# Side-chain requirements for a minibinder against a DUF2023 protein

The site addressed here, on a DUF2023 domain-containing protein from the FCB group of bacteria, mixes hydrophobic side chains with histidines and charged groups. A binder must cover the nonpolar surface without stranding the polar groups beside it. The candidate is a 63-residue minibinder with two helices and a short N-terminal loop.

Target sequence: MNVFLHHIYEYEKGIRKLVLHTLHKKHEEFVINRLKSCDIPYIIQYLDNDRFNVFFGNELCIATLERIGNKPLNRFSPEEDFILGIMLGYDRLIQCERYLKTSNKKEKQNESFDKLRINNRKYAVNG

Starting binder: MKPFSKKQKAQLEVILADEYQDYKDEIYARLAQTSDPEERAELYEDLVQGEAEYLGYLAQYLN

A model of the two together, with the target as the first chain:
């Protein structure tokens, strides 16, 4: 189960270097106020369906995402997906396998962050 | 660690309920996509575990 406050705890313990968390838009103010009060860098990405992604974590990870640019996650190239997966602390070999598959395909949308979100629950952090 | 105000606890209760509902919705969506008995059994275990985690977070943050 993905719990915002537990992800903050994991980041503060150094278990995670970057967190991706999806919440209903009505919670935006609470989320931002909490991140600001903890001095945690973040990026907000609004989605369809009254939801948003928050990326929060180490300033280097946030700067890397800013360099990649403000675009929907399903618009990330295989290289950008790989960078994000590594920063999120997913298993490095699984991310390599994902990269090799997606860089050989012309259509990679179905292998996007919906799979990363589901798989995040099952992956060990190698951090 | 910062203690939560009464207002913050009320907001957090709604957030936790929504996060728990999202978790259940995701499991049910996966159940609709698979006929594999082993995968289905794992998904039902995930529902039981998710409820236990939810009740634990309620106790941790709201009590």
């Amino acid at each position: 189960m993905n719990v915002f406050l537990h992800h903050i705890y994991e980041y503060e313990k150094g278990i995670r270097k970057l967190v991706l968390h999806t919440l209903h838009k009505k919670h935006e103010e609470f989320v931002i106020n909490r991140l600001k009060s903890c001095d945690i860098p973040y990026i907000i990405q609004y989605l369809d369906n009254d939801r948003f992604n928050v990326f929060f974590g180490n300033e280097l990870c946030i700067a890397t995402l800013e360099r990649i640019g403000n675009k929907p996650l399903n618009r990330f190239s295989p290289e950008e997906d790989f960078i994000l997966g590594i920063m999120l602390g997913y298993d490095r070999l699984i991310q390599c396998e994902r990269y090799l598959k997606t860089s050989n395909k012309k259509e990679k949308q179905n292998e996007s962050f919906d799979k990363l979100r589901i798989n995040n629950r099952k992956y060990a952090v190698n951090g | 660690m910062k203690p939560f105000s009464k207002k913050q606890k009320a907001q957090l209760e709604v957030i936790l309920a929504d996060e728990y509902q999202d978790y259940k919705d995701e499991i049910y969506a996966r159940l609709a996509q698979t006929s594999d008995p082993e995968e289905r059994a794992e998904l039902y275990e995930d529902l039981v575990q998710g409820e236990a985690e939810y009740l634990g977070y309620l106790a941790q943050y709201l009590n």

All structures and effects on binding come from computation, and none has been measured experimentally.

Initially, the binder's first helix lays Gln11, Val14 and Ile15 against target His27 and Phe30, while its Asp18 and Glu19 make polar contacts. Binder tyrosines from both helices meet the target's N-terminal residues. Each variant alters the binder of the best design so far and is compared with that design.

## 1. Lys2→Tyr and Ile15→Tyr

With Lys2→Tyr and Ile15→Tyr, the variant comes out behind in the prediction and is dropped. Tyr2 reaches target Arg34 and Ser37, where lysine had no steady contact. Tyr15 keeps isoleucine's partners, target His27 and Phe30, and adds Val3, Phe4 and Leu23. However, the binder shifts, and the hydrogen bond to the target Phe4 backbone now comes from Tyr15 instead of binder Glu19. The larger ring may gain its contacts by displacing better ones.

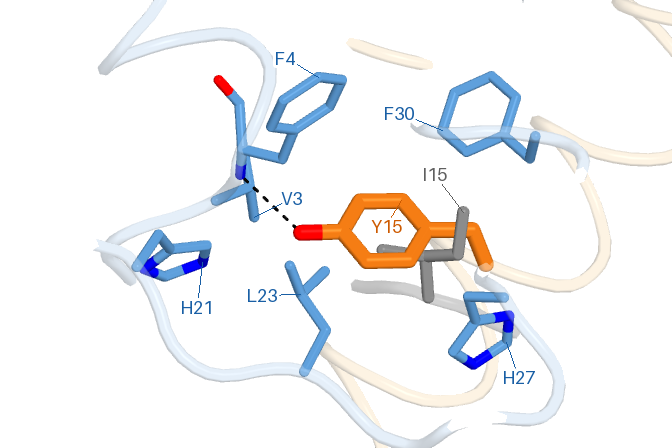
Ile15→Tyr near target Phe4, His27 and Phe30, with the old side chain gray, the new one orange and target residues blue. Dashes in these pictures mark polar contacts in a single prediction; the text goes by what most predictions agree on, which may be fewer bonds.

## 2. Gln8→Glu and Val14→Glu

Gln8→Glu with Val14→Glu leaves predicted binding about the same, so the starting design stays. Glu8 rests against target Phe30, which glutamine only grazed, while Glu14 largely gives up valine's contact with target His27. A gain and a loss may cancel.

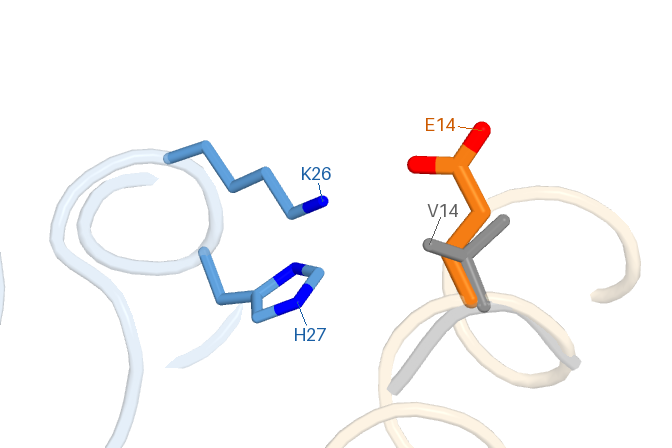
Val14→Glu beside target Lys26 and His27.

## 3. Gln8→Ser and Val14→Leu

Combining Gln8→Ser and Val14→Leu is expected to reduce affinity sharply, and neither is kept. No reliable bound arrangement emerges. Serine may be too short to reach target Phe30, and leucine may fit poorly against target His27, but the effects cannot be separated.

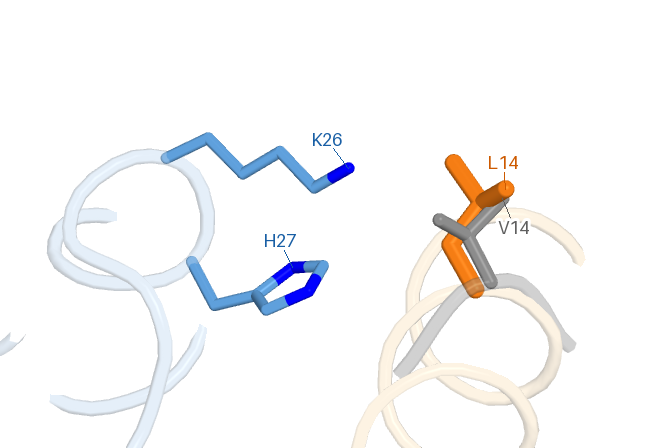
Val14→Leu, overlaid on the earlier pose, beside target Lys26 and His27.

## 4. Lys6→Glu and Gly50→Ala

The variant carrying Lys6→Glu and Gly50→Ala outperforms the start in silico and becomes the best design so far. Position 6 has no lasting target contact in either form, and position 50 still only brushes target Met1. Binder Tyr57 now packs against Met1 and hydrogen-bonds to its backbone, while binder Tyr54 and Val14 lose packing contacts. Alanine favors helices more than glycine does and may steady the second helix, though the contacts credit neither substitution.

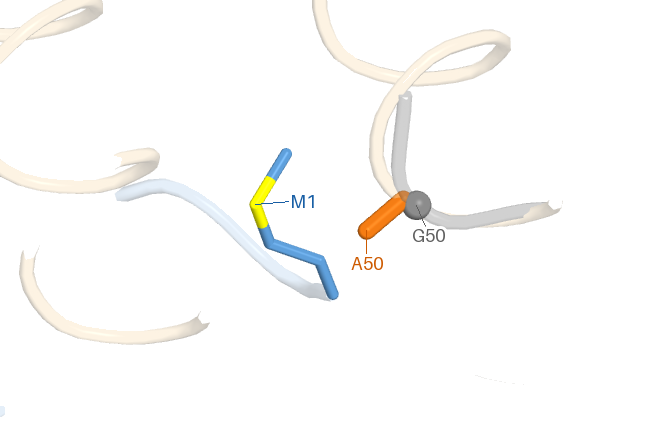
Gly50→Ala near target Met1.

## 5. Tyr28→Arg and Leu55→Glu

Tyr28→Arg and Leu55→Glu together are predicted to strengthen binding, and both are carried forward. Neither position contacts the target steadily before or after, so the effect is presumably indirect. The binder settles differently: its Met1 meets target Glu12, its Lys2 backbone hydrogen-bonds to target Arg34, and its Gln8 packs against target Phe30. In exchange, binder Glu53 and Tyr57 lose hydrogen bonds to the target Met1 backbone, and binder Phe4 leaves target Leu5.

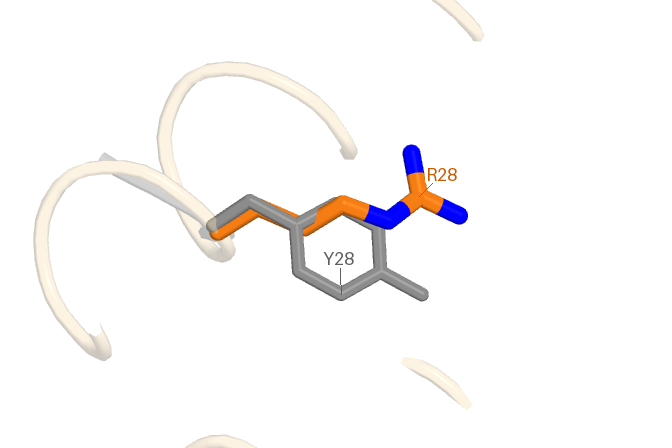
Tyr28→Arg, with the old binder overlaid on the new pose and no target residue close enough to draw.

## 6. Asp22→Asn and Glu53→Leu

Asp22→Asn plus Glu53→Leu falls far behind in the prediction, yielding no trustworthy complex, and is discarded. Asp22 only skims target His24, and Glu53 only skims target Met1, so direct contacts do not explain the loss. Removing two negative charges might weaken attraction to the site's basic residues.

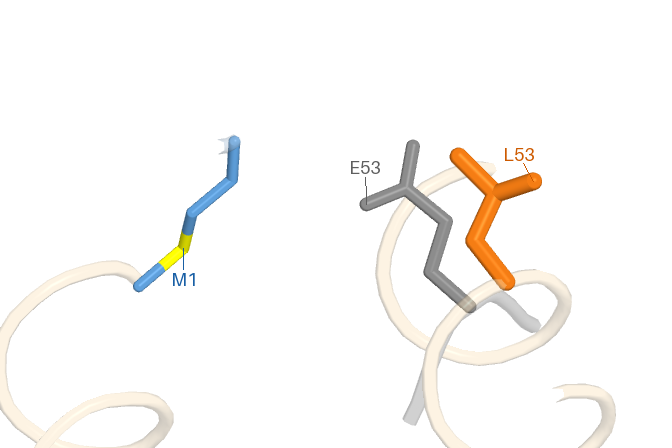
Glu53→Leu, overlaid on the earlier pose, near target Met1.

## 7. Gln60→Arg

Gln60→Arg makes no appreciable difference to expected affinity and is not adopted. Neither side chain engages the target steadily, so the added charge apparently finds no partner there.

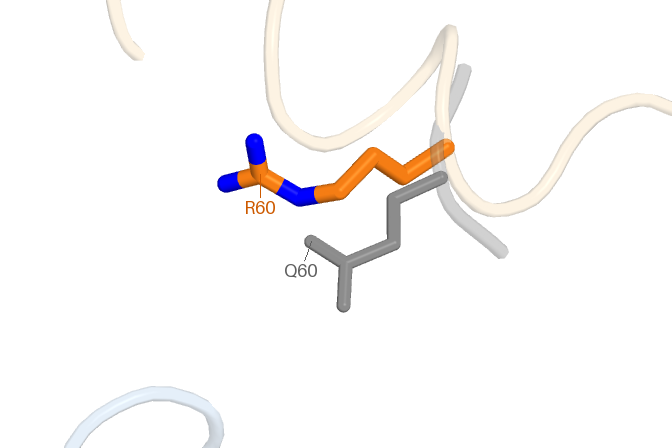
Gln60→Arg, with no target residue close enough to draw.

## 8. Phe4→Leu

Phe4→Leu is predicted to weaken binding greatly, so phenylalanine stays. The ring packs against target Ile8 and Arg34, whereas leucine makes only glancing contact with target Leu5 and Arg34. Binder Met1 also leaves target Glu12, and binder Ile15 leaves target Phe4. Hydrophobicity alone seems insufficient: a broad aromatic face probably fills this space, and lies against arginine, better than a smaller branched chain.

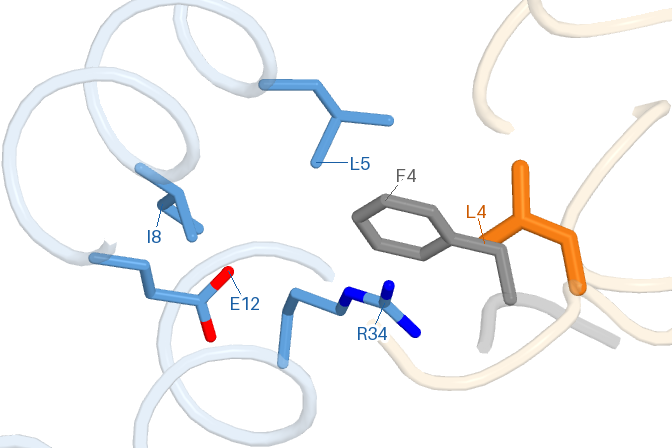
Phe4→Leu among target Leu5, Ile8, Glu12 and Arg34.

## 9. Gln11→Leu and Tyr57→Leu

With Gln11→Leu and Tyr57→Leu, the design underperforms badly in silico and is set aside. Leu11 retains glutamine's contact with target Phe30 and adds Glu29, while Leu57 meets target Asn2 instead of Val3. The binder moves, and although its Phe4 finds new partners, its Leu12 and Ile15 both lose target Phe4. That loss of nonpolar packing may explain the result, and either substitution could cause it.

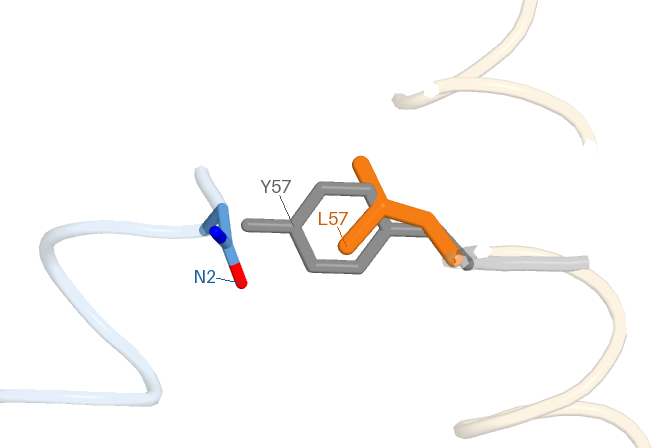
Tyr57→Leu near target Asn2, with the old binder overlaid on the new pose.

## 10. Gln8→Glu

On its own, Gln8→Glu is expected to enhance affinity, and it joins the best design so far. Glutamine packs against target Phe30 and hydrogen-bonds to target Arg34. Glutamate, nearly identical in shape, packs against both and forms a salt bridge with the arginine. Charge pairing plausibly outweighs the lost contact between binder Glu19 and target Leu23. In variant 2, the same substitution formed no such bridge, but it came with Val14→Glu and preceded the shift in pose.

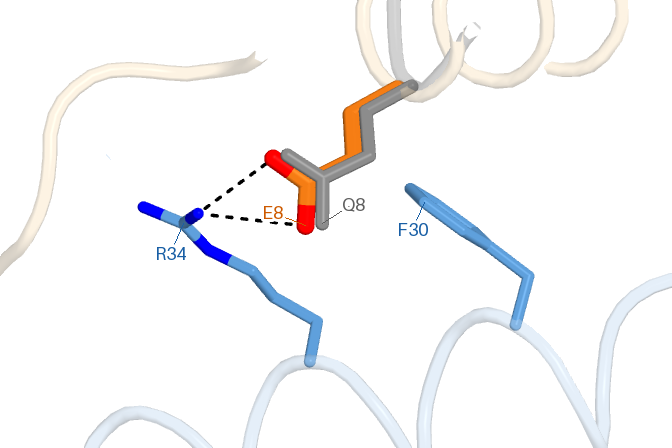
Gln8→Glu beside target Phe30 and Arg34.

## 11. Leu16→Trp and Tyr23→Glu

A large loss of predicted affinity follows Leu16→Trp with Tyr23→Glu, and the pair is rejected. Trp16 trades leucine's packing against target Val3 and Leu5 for a hydrogen bond to target Asn2. Glu23 loses tyrosine's contact with target Met1. The binder repositions, pulling its Phe4 off target Ile8 and its Met1 off target Cys38 and Ile40. Excess bulk at one position and a missing ring at the other could both disturb the fit.

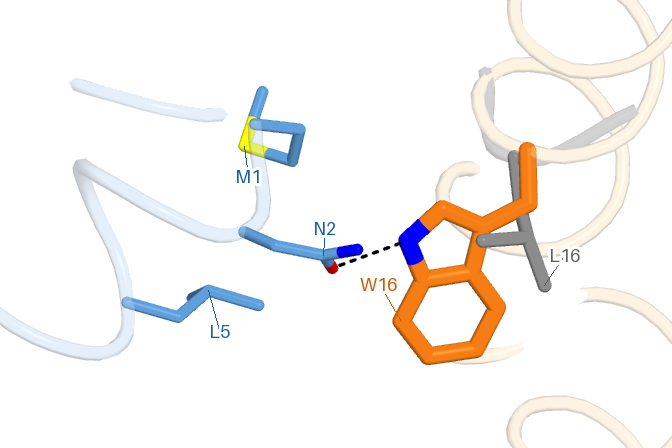
Leu16→Trp near target Met1, Asn2 and Leu5, with the old binder overlaid on the new pose.

## 12. Glu8→Gln and Ile15→Val

Glu8→Gln and Ile15→Val put the design behind in the prediction, so neither is retained. Gln8 loses the salt bridge and hardly reaches target Phe30 or Arg34. Val15, one carbon smaller than isoleucine, keeps target His27 and Phe30 but loses target Phe4, and the binder's N-terminal loop changes partners. Because undoing variant 10 could itself account for the decline, valine's contribution is uncertain.

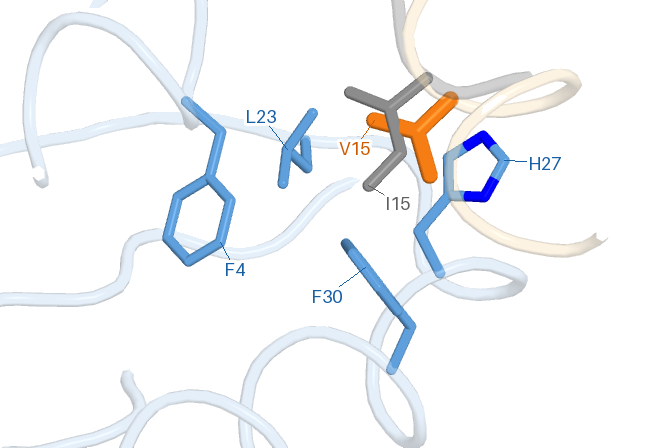
Ile15→Val among target Phe4, Leu23, His27 and Phe30.

## 13. Lys2→Tyr and Asp18→Ser

The pairing of Lys2→Tyr and Asp18→Ser is predicted to weaken binding severely and goes no further. No dependable pose is found. Lys2 had hydrogen-bonded to target Arg34 and Ser37, and Asp18 had formed a salt bridge with target Lys26 and a hydrogen bond with target His27. Short, neutral serine cannot replace that bridge. Since variant 1 still docked with Tyr2, the aspartate's loss is the likelier cause, though it is not isolated.

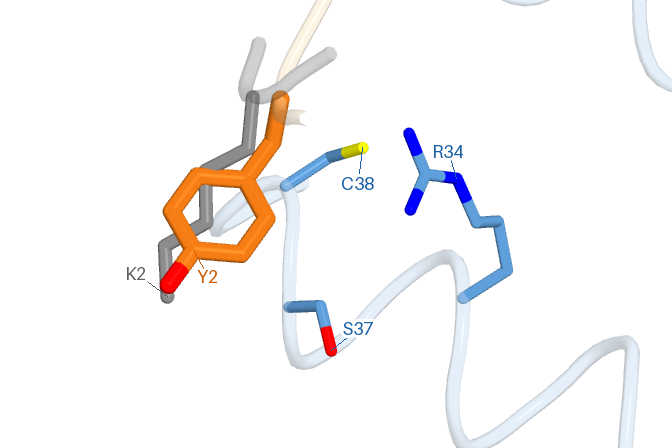
Lys2→Tyr near target Arg34, Ser37 and Cys38.

## 14. Met1→Asn

With Met1→Asn, the variant stays about level in silico, and methionine is kept. Binder Met1 lies against target Ile8, Glu12, Cys38 and Ile40, whereas asparagine merely grazes Glu12. This packing appears dispensable, perhaps because a chain terminus is mobile.

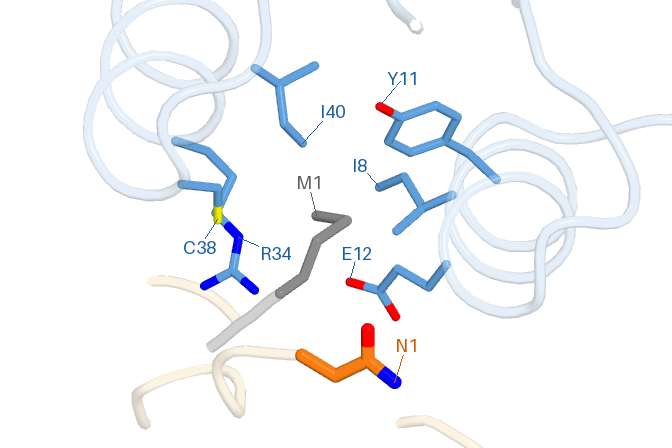
Met1→Asn near target Ile8, Glu12, Cys38 and Ile40.

## 15. Ile15→Gln

Ile15→Gln is expected to reduce affinity drastically and is not taken forward. Isoleucine sits among target Phe4, His27 and Phe30, and with glutamine no convincing complex is modelled. Burying a polar amide among these rings probably costs hydration without adequate return. Together with the tyrosine and valine variants, this suggests a preference for a medium-sized nonpolar side chain.

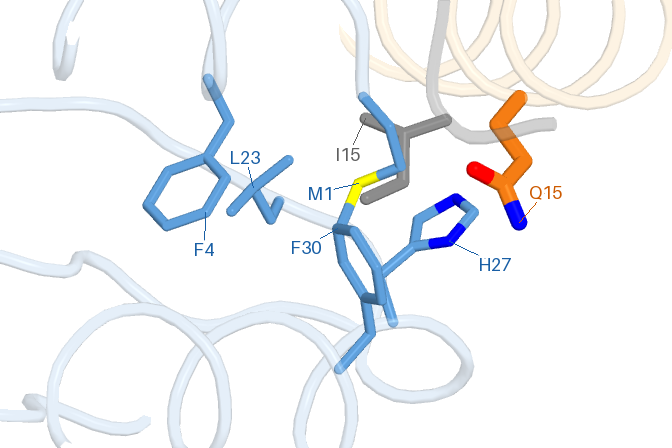
Ile15→Gln, shown with target Phe4, Leu23, His27 and Phe30.

## 16. Leu16→Tyr and Glu53→Arg

Leu16→Tyr with Glu53→Arg comes out far behind in the prediction and is discarded. Tyr16 keeps target Val3 but exchanges target Leu5 for Met1, and Arg53 loses glutamate's faint contact with target Met1. Both aromatic replacements of Leu16 thus give up Leu5, and both replacements of Glu53 remove a negative charge. Either pattern could matter, since neither position is changed alone.

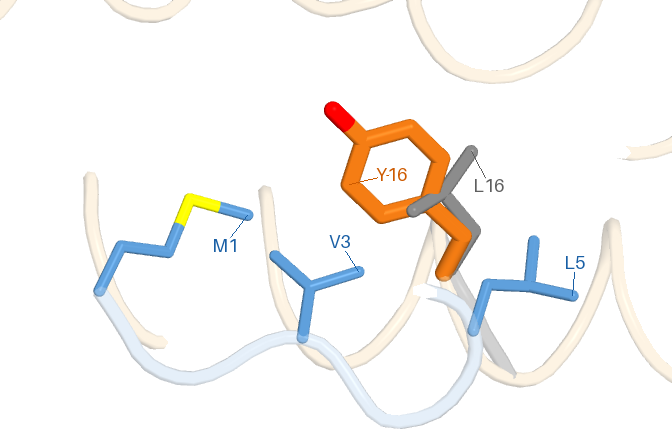
Leu16→Tyr near target Met1, Val3 and Leu5.

## What the target asks of a binder

The best design overall is variant 10, which carries Lys6→Glu, Gln8→Glu, Tyr28→Arg, Gly50→Ala and Leu55→Glu. It is predicted to bind far better than the start, and its interface is modelled with confidence.

Final binder: MKPFSEKEKAQLEVILADEYQDYKDEIRARLAQTSDPEERAELYEDLVQAEAEYEGYLAQYLN

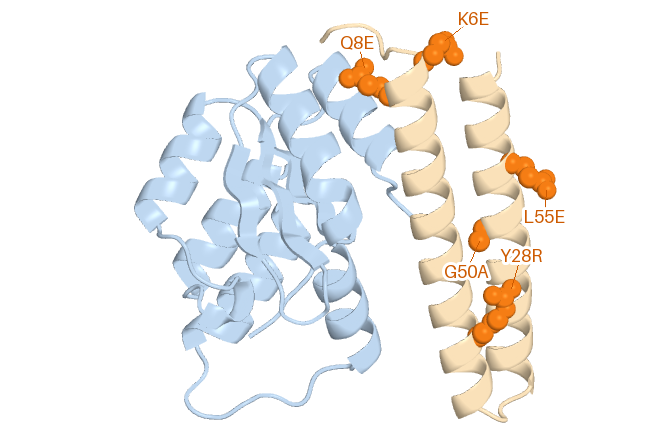
The final complex, with the target pale blue, the binder pale orange and the side chains that differ from the start as orange spheres.

The predictions favor a closely fitted nonpolar center flanked by acidic side chains. The clearest preferences, each tested singly, are binder Phe4 against target Ile8 and Arg34, binder Ile15 among target Phe4, His27 and Phe30, and binder Glu8 paired with target Arg34. Paired substitutions lend weaker support to binder Leu16 against target Val3 and Leu5, binder Asp18 beside target Lys26 and His27, and binder Tyr23 and Tyr57 along the target's N-terminus. Binder Leu12 and Glu19 also make central contacts but remain untested.

Binder positions 1 and 60 tolerate the replacements tried, and changes outside the contact surface can help, apparently indirectly. The predictions argue against shrinking binder Phe4 or making position 15 polar and, more tentatively, against aromatic bulk at 15 or 16 and removing the binder's acidic groups near the site.